Engineer: The target is LptA, the periplasmic lipopolysaccharide transport protein of Gammaproteobacteria, with this sequence: MSCYWLALLLVWPAVASAELRLHVDKNRIGFVQAYLENAGDAPLTVVTGNLRYQQQGDRVEIVPEQPVWSRSDGDVLLKGSLLTYAPVTLRPGEITFLQNPNIRVVAKEVVYTIPENWAALQGTWSGSTSVSLKLR

The starting design is a 90-residue minibinder: MRFTEAEARRLQNALNRVVERSKRPGGGVTEEAERELDRIIINAVARRYGITRREGREILRAAEREELLSFEEFNDIAEREYRRIMRRRR

Computed backbone of the complex, before any changes:
């Protein structure tokens, strides 16, 4: 009886790892570029467009834009279609570039953040990934 | 004679497509991809300035010797080297 329980405790199921890495560098003609890498072992759906780049000192925060609809009785926050965010499904080891990056060369840290509540509505990866820069 | 913003964006997109096809974790690319990146840049420079691909390669090599801070610096170098090439042709 007791051995059955111990055998179950010793089996570690393979858990899919959703690891997303952000990279920021300059390309060969001097443009700053940002791209995502699926460093895990399961497919990820990430958004690459309709992103807001917020510079705060040496730090750039990258988050999805939230659409708003203006009405006579006040603004209403809208859930935009996922397609307007240029979603990409990355298999393990794949990369994709973020659209229209706005990262000044003085930035020392860039953070890509997809809020959990936003991601739950859209069915995408959620979390935060960052990179420290030496862009000069 | 400088690359416009729209031309620069199209060039950047073409380079990004090559890198994405390489599928290299950590941002590295194959030698084949490196050669394709060279061809894209050289052809764009040659077409923009109406010069040969050999002369476009001269411009790319000059830019590679610099540590570019921006695309504006690439534009500056390309224009400078174009003027040098035109003087040489006389």
């Amino acid at each position: 009886m007791s051995c059955y329980w111990l055998a179950l405790l010793l089996v570690w199921p393979a858990v899919a790892s959703a690891e997303l890495r952000l990279h920021v560098d300059k390309n060969r003609i001097g443009f700053v570029q940002a791209y995502l890498e699926n460093a895990g072992d399961a497919p990820l759906t990430v958004v690459t467009g309709n992103l807001r780049y917020q510079q705060q000192g040496d730090r750039v925060e990258i988050v999805p834009e939230q659409p708003v609809w203006s009405r006579s009785d006040g603004d209403v926050l809208l859930k935009g279609s996922l397609l307007t965010y240029a979603p990409v499904t990355l298999r393990p080891g794949e990369i994709t570039f973020l659209q229209n990056p706005n990262i000044r060369v003085v930035a020392k840290e860039v953070v890509y953040t997809i809020p959990e509540n936003w991601a739950a509505l859209q069915g995408t990866w959620s979390g935060s990934t960052s990179v420290s820069l030496k862009l000069r | 004679m400088r690359f416009t913003e729209a031309e620069a964006r199209r060039l950047q997109n073409a380079l990004n497509r090559v890198v994405e096809r390489s599928k290299r974790p950590g941002g590295g690319v194959t030698e084949e991809a490196e050669r394709e990146l060279d061809r894209i840049i050289i052809n764009a420079v040659a077409r923009r300035y109406g010069i040969t691909r050999r002369e476009g390669r001269e411009i790319l090599r000059a830019a590679e010797r610099e540590e570019l801070l921006s695309f504006e610096e690439f534009n500056d170098i390309a224009e400078r080297e174009y003027r040098r090439i035109m003087r040489r042709r006389r």

How does it sit?

Analyst: The structures and binding effects here are all model predictions, and experiments might show something different. The binder's Leu11, Leu15, Ile41, Leu68, Phe71 and Phe74 gather around target Ile29. On its first helix, Asn16, Val19 and Glu20 meet target Phe97. Its Glu34, Asp38 and Glu64 form salt bridges with target Arg28, and the loop before its fourth helix reaches target Lys26 and Arg136.

Engineer: Call the best binder so far the template. What does aspartate in place of Glu67 do in that loop?

Analyst: The swap is favored by the calculation and becomes the template. Glutamate pairs with target Arg136, whereas the shorter aspartate pairs with Lys26 and holds Arg136 through a backbone hydrogen bond. Binder Gln12 and Asn16 gain contacts with target Gln33, and the backbone bond to target Gly30 passes from binder Phe71 to Ser70.

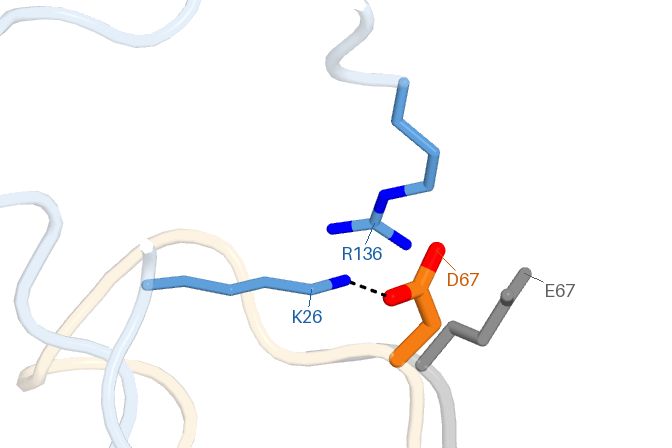
Aspartate (orange) in place of Glu67 (gray), with target Lys26 and Arg136 in blue. Dashes in these pictures mark polar contacts in a single prediction; some don't hold up in repeat predictions, and the text doesn't count them.

Engineer: And isoleucine in place of Leu15, on the first helix?

Analyst: That is predicted to be deleterious. Either residue touches target Ile29, but binder Ser70 loses its bond to target Gly30. Branching nearer the backbone may shift the fit.

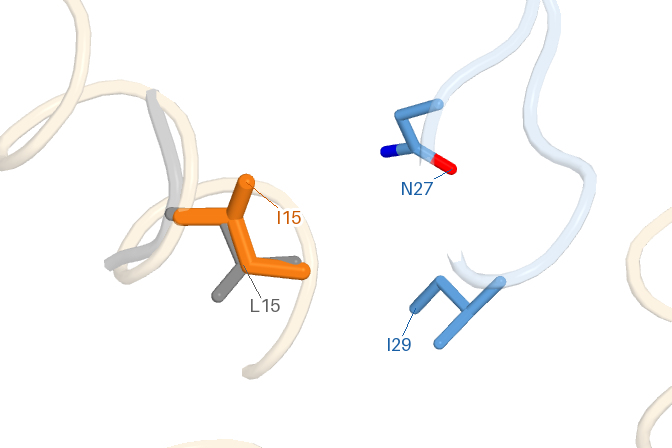
Isoleucine in place of Leu15, with target Asn27 and Ile29.

Engineer: What about tyrosine in place of Gln12, on the same helix?

Analyst: The calculation strongly disfavors it. Tyrosine keeps glutamine's contacts with target Phe31 and Gln33 and adds Pro101, while the bond to target Gly30 reverts to binder Phe71. The bulky ring may reach further at the cost of how the binder sits.

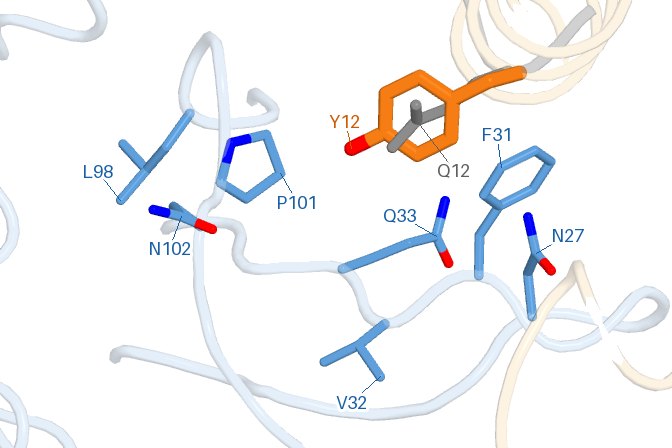
Tyrosine in place of Gln12, with target residues including Phe31, Gln33 and Pro101.

Engineer: Back in the loop, how do aspartate in place of Leu68 and isoleucine in place of Leu69 fare together?

Analyst: The pair is disfavored. Asp68 trades packing against target Ile29 and Gly30 for a salt bridge with Lys26. Ile69 leaves target Val105, Leu135 and Arg136 and only grazes Lys26 and Gly30. The first helix also loses contacts. Lost packing plausibly outweighs the new charge pair, though neither swap is isolated.

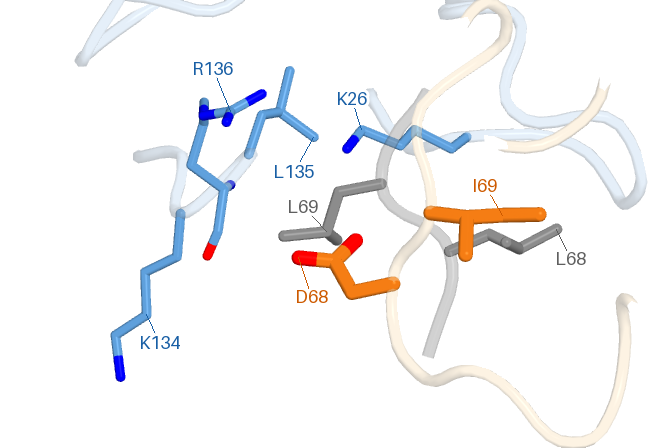
Aspartate in place of Leu68 and isoleucine in place of Leu69, with the old binder overlaid on the new pose beside target Lys26, Leu135 and Arg136.

Engineer: Suppose isoleucine in place of Leu15 comes with glutamine in place of Glu20.

Analyst: This round is predicted to be deleterious. Position 15 still meets target Ile29. Glu20 lies against target Thr96 and Phe97 and bonds to the Phe97 backbone, while glutamine moves its packing and bond to Ile95. Since Ile15 is disfavored alone, glutamine's share is unclear.

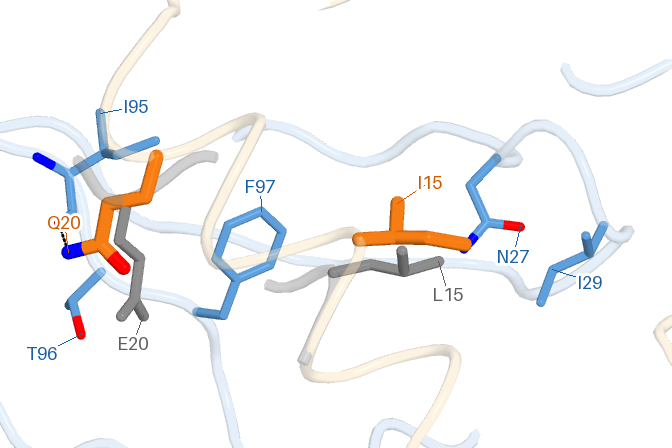
Glutamine in place of Glu20 and isoleucine in place of Leu15, with target Ile29, Ile95, Thr96 and Phe97.

Engineer: How about phenylalanine in place of Leu69?

Analyst: It is predicted to be beneficial, and the template takes it. The loop residue keeps target Leu135 and Arg136 and exchanges Val105 for Lys26. A flat ring may suit the long carbon stretches of lysine and arginine.

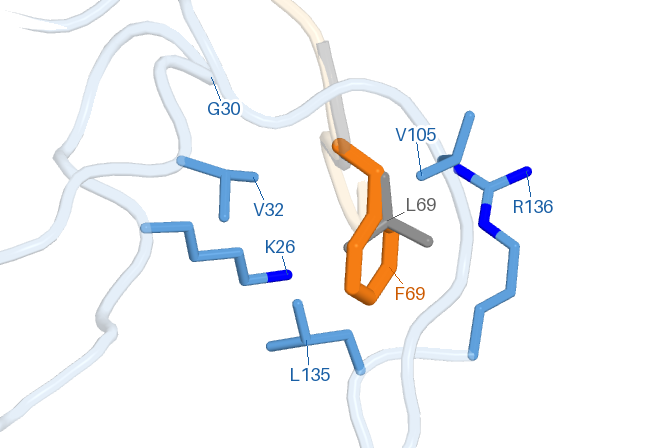
Phenylalanine in place of Leu69, with target Lys26, Val105, Leu135 and Arg136.

Engineer: What follows from isoleucine in place of Glu34, on the second helix, with leucine in place of Phe71, on the fourth?

Analyst: They are strongly disfavored, and the binder has no reliable predicted placement. In the template, Glu34 makes a salt bridge and a backbone hydrogen bond with target Arg28, and Phe71 covers target Ile29 and Phe31. Losing the charge, the ring or both could be responsible.

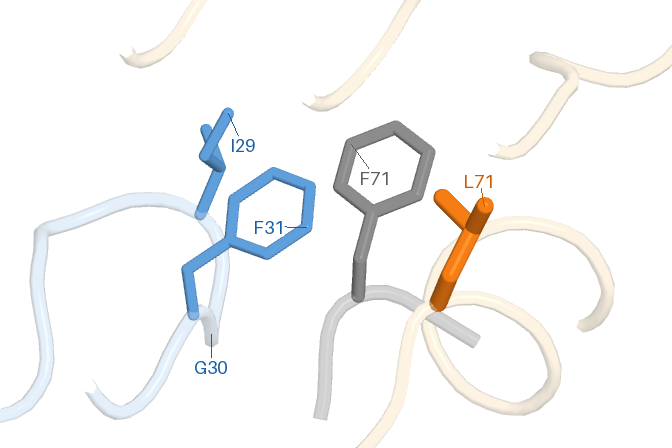
Leucine in place of Phe71, overlaid on the earlier design's pose, with target Ile29, Gly30 and Phe31.

Engineer: And asparagine in place of Val19 with valine in place of Ile41, on the first and second helices?

Analyst: The prediction is strongly deleterious, with docking too uncertain to describe. The template's Val19 rests on target Phe97, and its Ile41 on target Ile29. Making one polar and the other smaller may weaken both hydrophobic patches, but their effects cannot be separated.

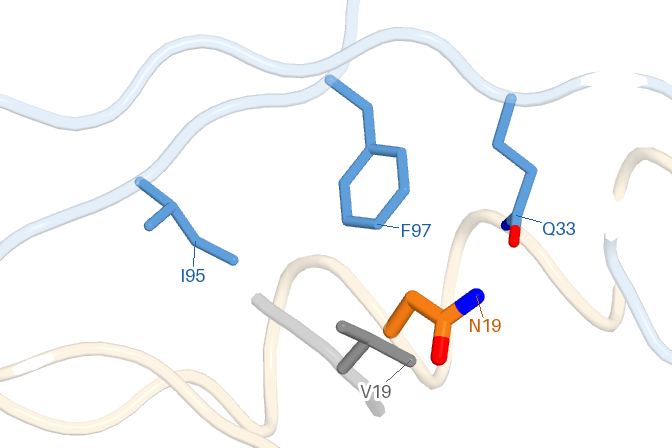
Asparagine in place of Val19, with target Gln33, Ile95 and Phe97.

Engineer: What of methionine in place of Ile41 plus tryptophan in place of Phe69?

Analyst: This round is strongly disfavored and yields no trustworthy pose. Both remain hydrophobic, so shape may be the issue: flexible methionine might fit target Ile29 poorly, or tryptophan might crowd target Lys26, Leu135 and Arg136.

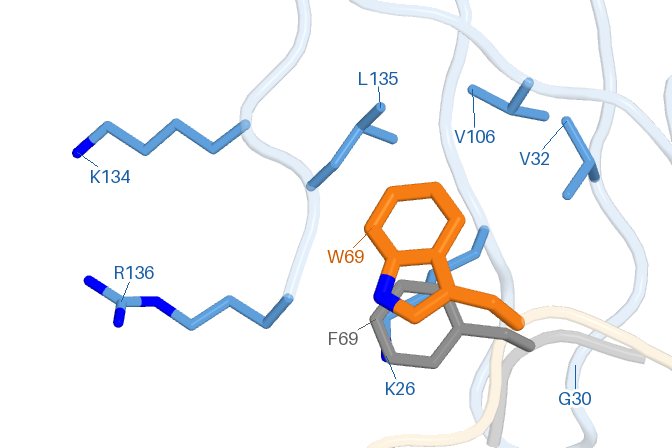
Tryptophan in place of Phe69, with target residues including Lys26, Leu135 and Arg136.

Engineer: How do leucine in place of Arg9 and alanine in place of Lys23 do?

Analyst: The calculation favors them, and both enter the template. On the first helix, Arg9 only brushes target Asn100, and leucine finds no lasting partner. In the following loop, Lys23 has no stable contact by this stage, whereas alanine settles against target Ile95. That contact may help, as may shedding positive charge, but neither swap can be credited alone.

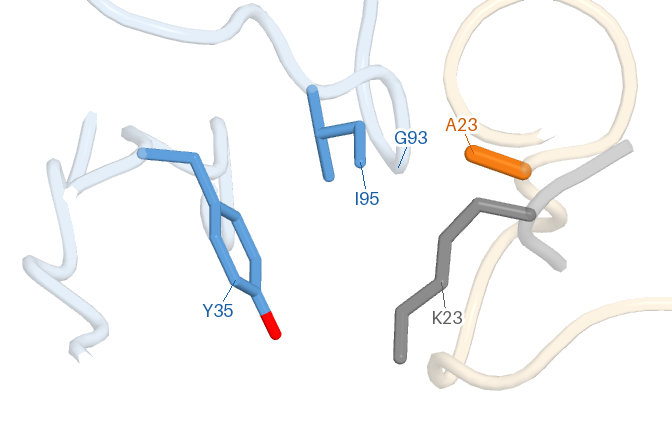
Alanine in place of Lys23, with target Tyr35, Gly93 and Ile95.

Engineer: What does aspartate in place of Ser70 do, just before the fourth helix?

Analyst: It is predicted to be strongly deleterious. Serine's backbone bond to target Gly30 disappears, and aspartate hardly reaches Ile29 or Gly30. Binder Asp67 and Phe69 both lose target Lys26, and Phe69 also loses target Leu135. Because the lost bond involves the main chain, I suspect a change in loop shape.

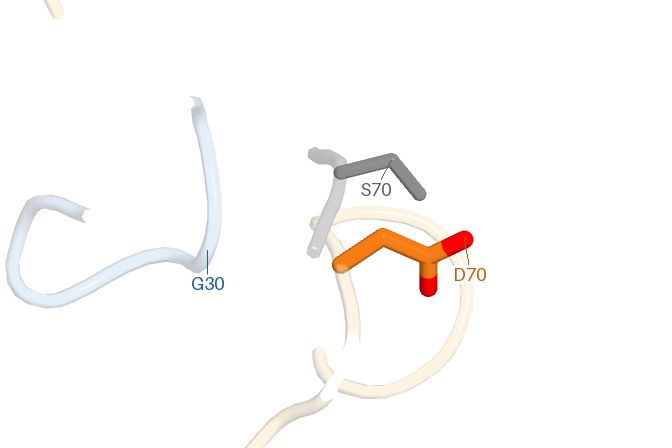
Aspartate in place of Ser70, with target Gly30.

Engineer: And valine in place of Glu20?

Analyst: The calculation disfavors it. Valine still touches target Phe97, but its side chain cannot make glutamate's hydrogen bonds to target Thr96 and the Phe97 backbone, which probably explains the cost.

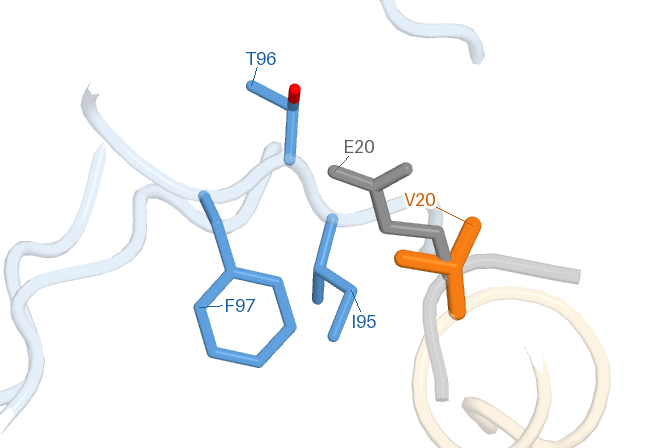
Valine in place of Glu20, with target Ile95, Thr96 and Phe97.

Engineer: What about alanine in place of Glu20?

Analyst: That swap is strongly disfavored. Alanine lacks the same hydrogen bonds and only skims target Ile95 and Phe97, so it seems to forfeit even the packing that valine retains.

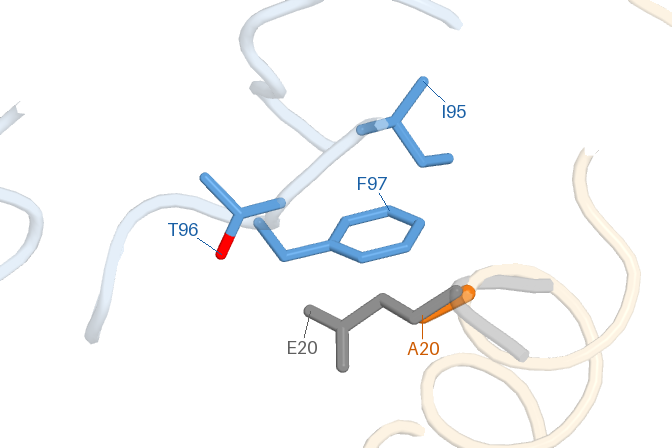
Alanine in place of Glu20, with target Ile95, Thr96 and Phe97.

Engineer: How does methionine in place of Phe71 fare?

Analyst: It is predicted to be strongly deleterious. The ring spans target Ile29 and Phe31, while methionine reaches only Phe31. Binder Ala8 gains contact with target Phe31, but that apparently cannot replace a broad aromatic face.

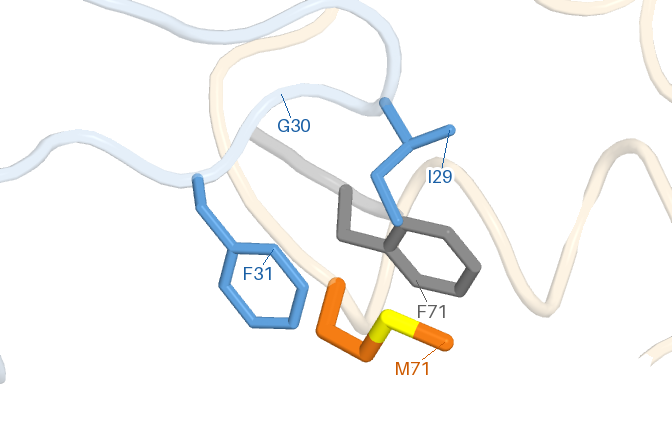
Methionine in place of Phe71, with target Ile29, Gly30 and Phe31.

Engineer: And tyrosine in place of Asp67?

Analyst: The calculation strongly disfavors it. Tyrosine lies against target Lys26 and Arg136 and hydrogen-bonds to Lys26, but the salt bridge is gone. Binder Phe69 loses target Lys26 and Leu135, and binder Arg61 nears the like-charged target Arg28. The ring may be displacing a useful neighbor.

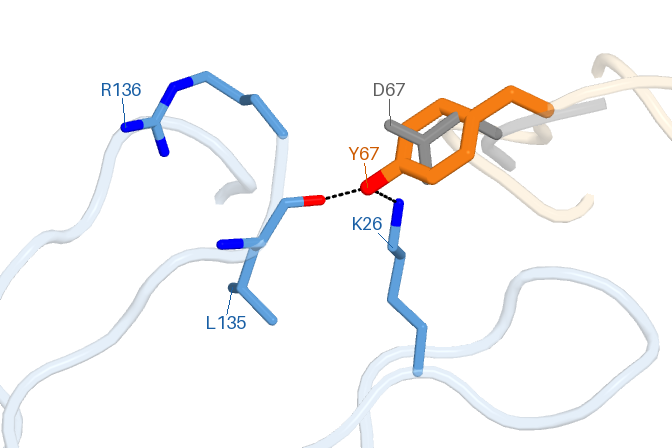
Tyrosine in place of Asp67, with target Lys26, Leu135 and Arg136.

Engineer: What happens with aspartate in place of Glu20?

Analyst: It is strongly disfavored, leaving no dependable pose. The charge is unchanged but the chain is one carbon shorter, which suggests that reaching target Thr96 and the Phe97 backbone takes glutamate's length.

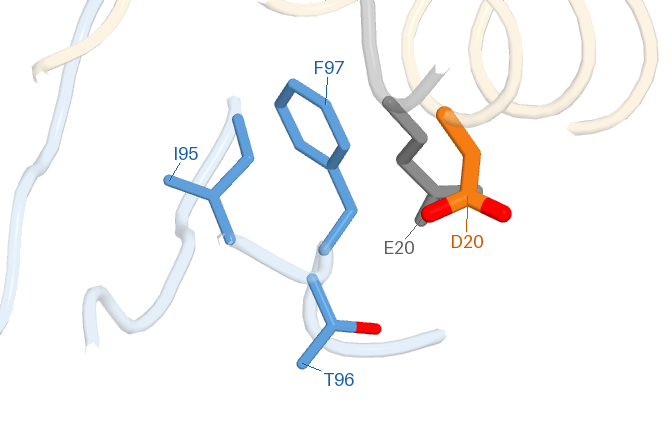
Aspartate in place of Glu20, with target Ile95, Thr96 and Phe97.

Engineer: How does isoleucine in place of Leu15 behave on the present template?

Analyst: Here it is predicted to be strongly deleterious. Contact with target Ile29 persists, but binder Gln12 loses its hydrogen bond to target Gln33, and binder Arg61 approaches target Arg28. A shifted fit is again plausible, though the local contact does not explain so large a penalty.

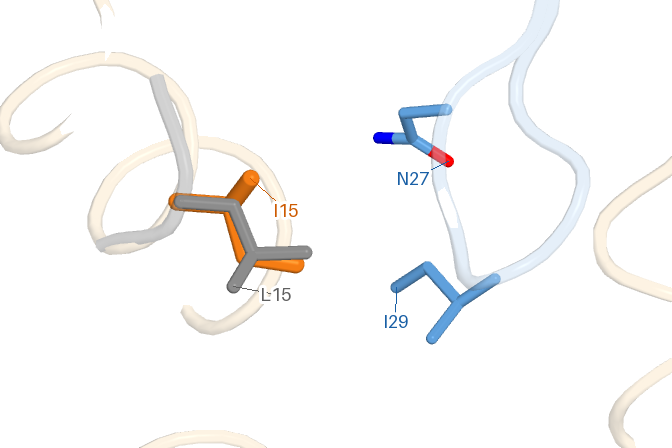
Isoleucine in place of Leu15, with target Asn27 and Ile29.

Engineer: What about glutamate in place of Asp67 with aspartate in place of Phe69?

Analyst: The combination is disfavored. Asp69 takes over the salt bridge to target Lys26, leaving Glu67 without a regular partner. The ring's packing against target Lys26, Leu135 and Arg136 goes, as does binder Ser70's bond to target Gly30. Preserving the charge pair appears insufficient.

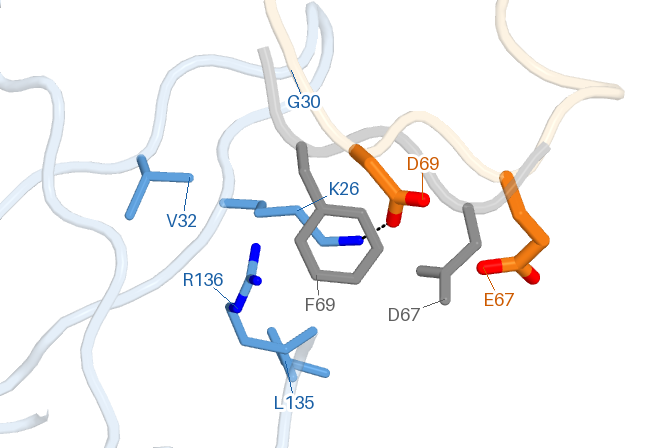
Aspartate in place of Phe69 and glutamate in place of Asp67, with target Lys26, Gly30, Leu135 and Arg136.

Engineer: Which design comes out best overall?

Analyst: The template carrying Leu9, Ala23, Asp67 and Phe69 is strongly favored over the start, with a confidently predicted interface. Its sequence is: MRFTEAEALRLQNALNRVVERSARPGGGVTEEAERELDRIIINAVARRYGITRREGREILRAAEREDLFSFEEFNDIAEREYRRIMRRRR

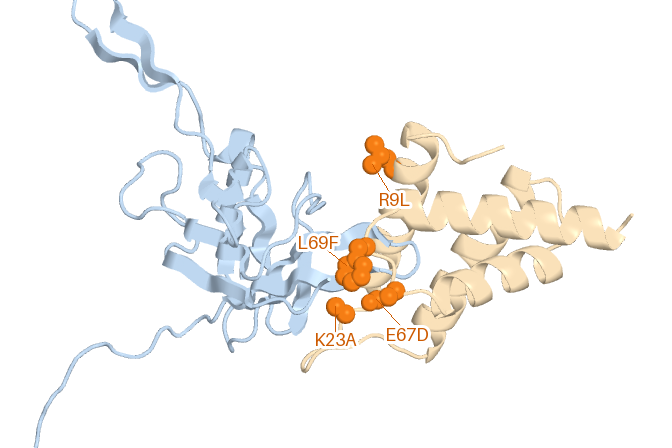
The whole final complex, with the target pale blue, the binder pale orange and side chains that differ from the start as orange spheres.

Engineer: So what does this target want from a binder?

Analyst: The predictions favor a closely fitted hydrophobic cluster around target Ile29 and Phe31, with leucine at binder position 15 and phenylalanine at 71, supported by Leu11, Ile41, Leu68 and Phe74. Binder Glu34 and Asp38 supply acids for target Arg28, while binder Gln12 and Asn16 hydrogen-bond to target Gln33. Several of these roles rest on modelled contacts, without an isolated swap.

Along target Ile95 to Phe97, the predictions favor glutamate at binder position 20 for its reach and hydrogen bonds, flanked by nonpolar Val19 and Ala23. In the binder's later loop they favor a short acid at 67 for target Lys26, phenylalanine at 69 against target Lys26, Leu135 and Arg136, and serine at 70 with its backbone bonded to target Gly30.

In the binder, they argue against isoleucine at 15, tyrosine at 12 or 67, shorter residues at 20, aspartate at 70, removing the ring at 71, and trading the loop's hydrophobic packing for a salt bridge.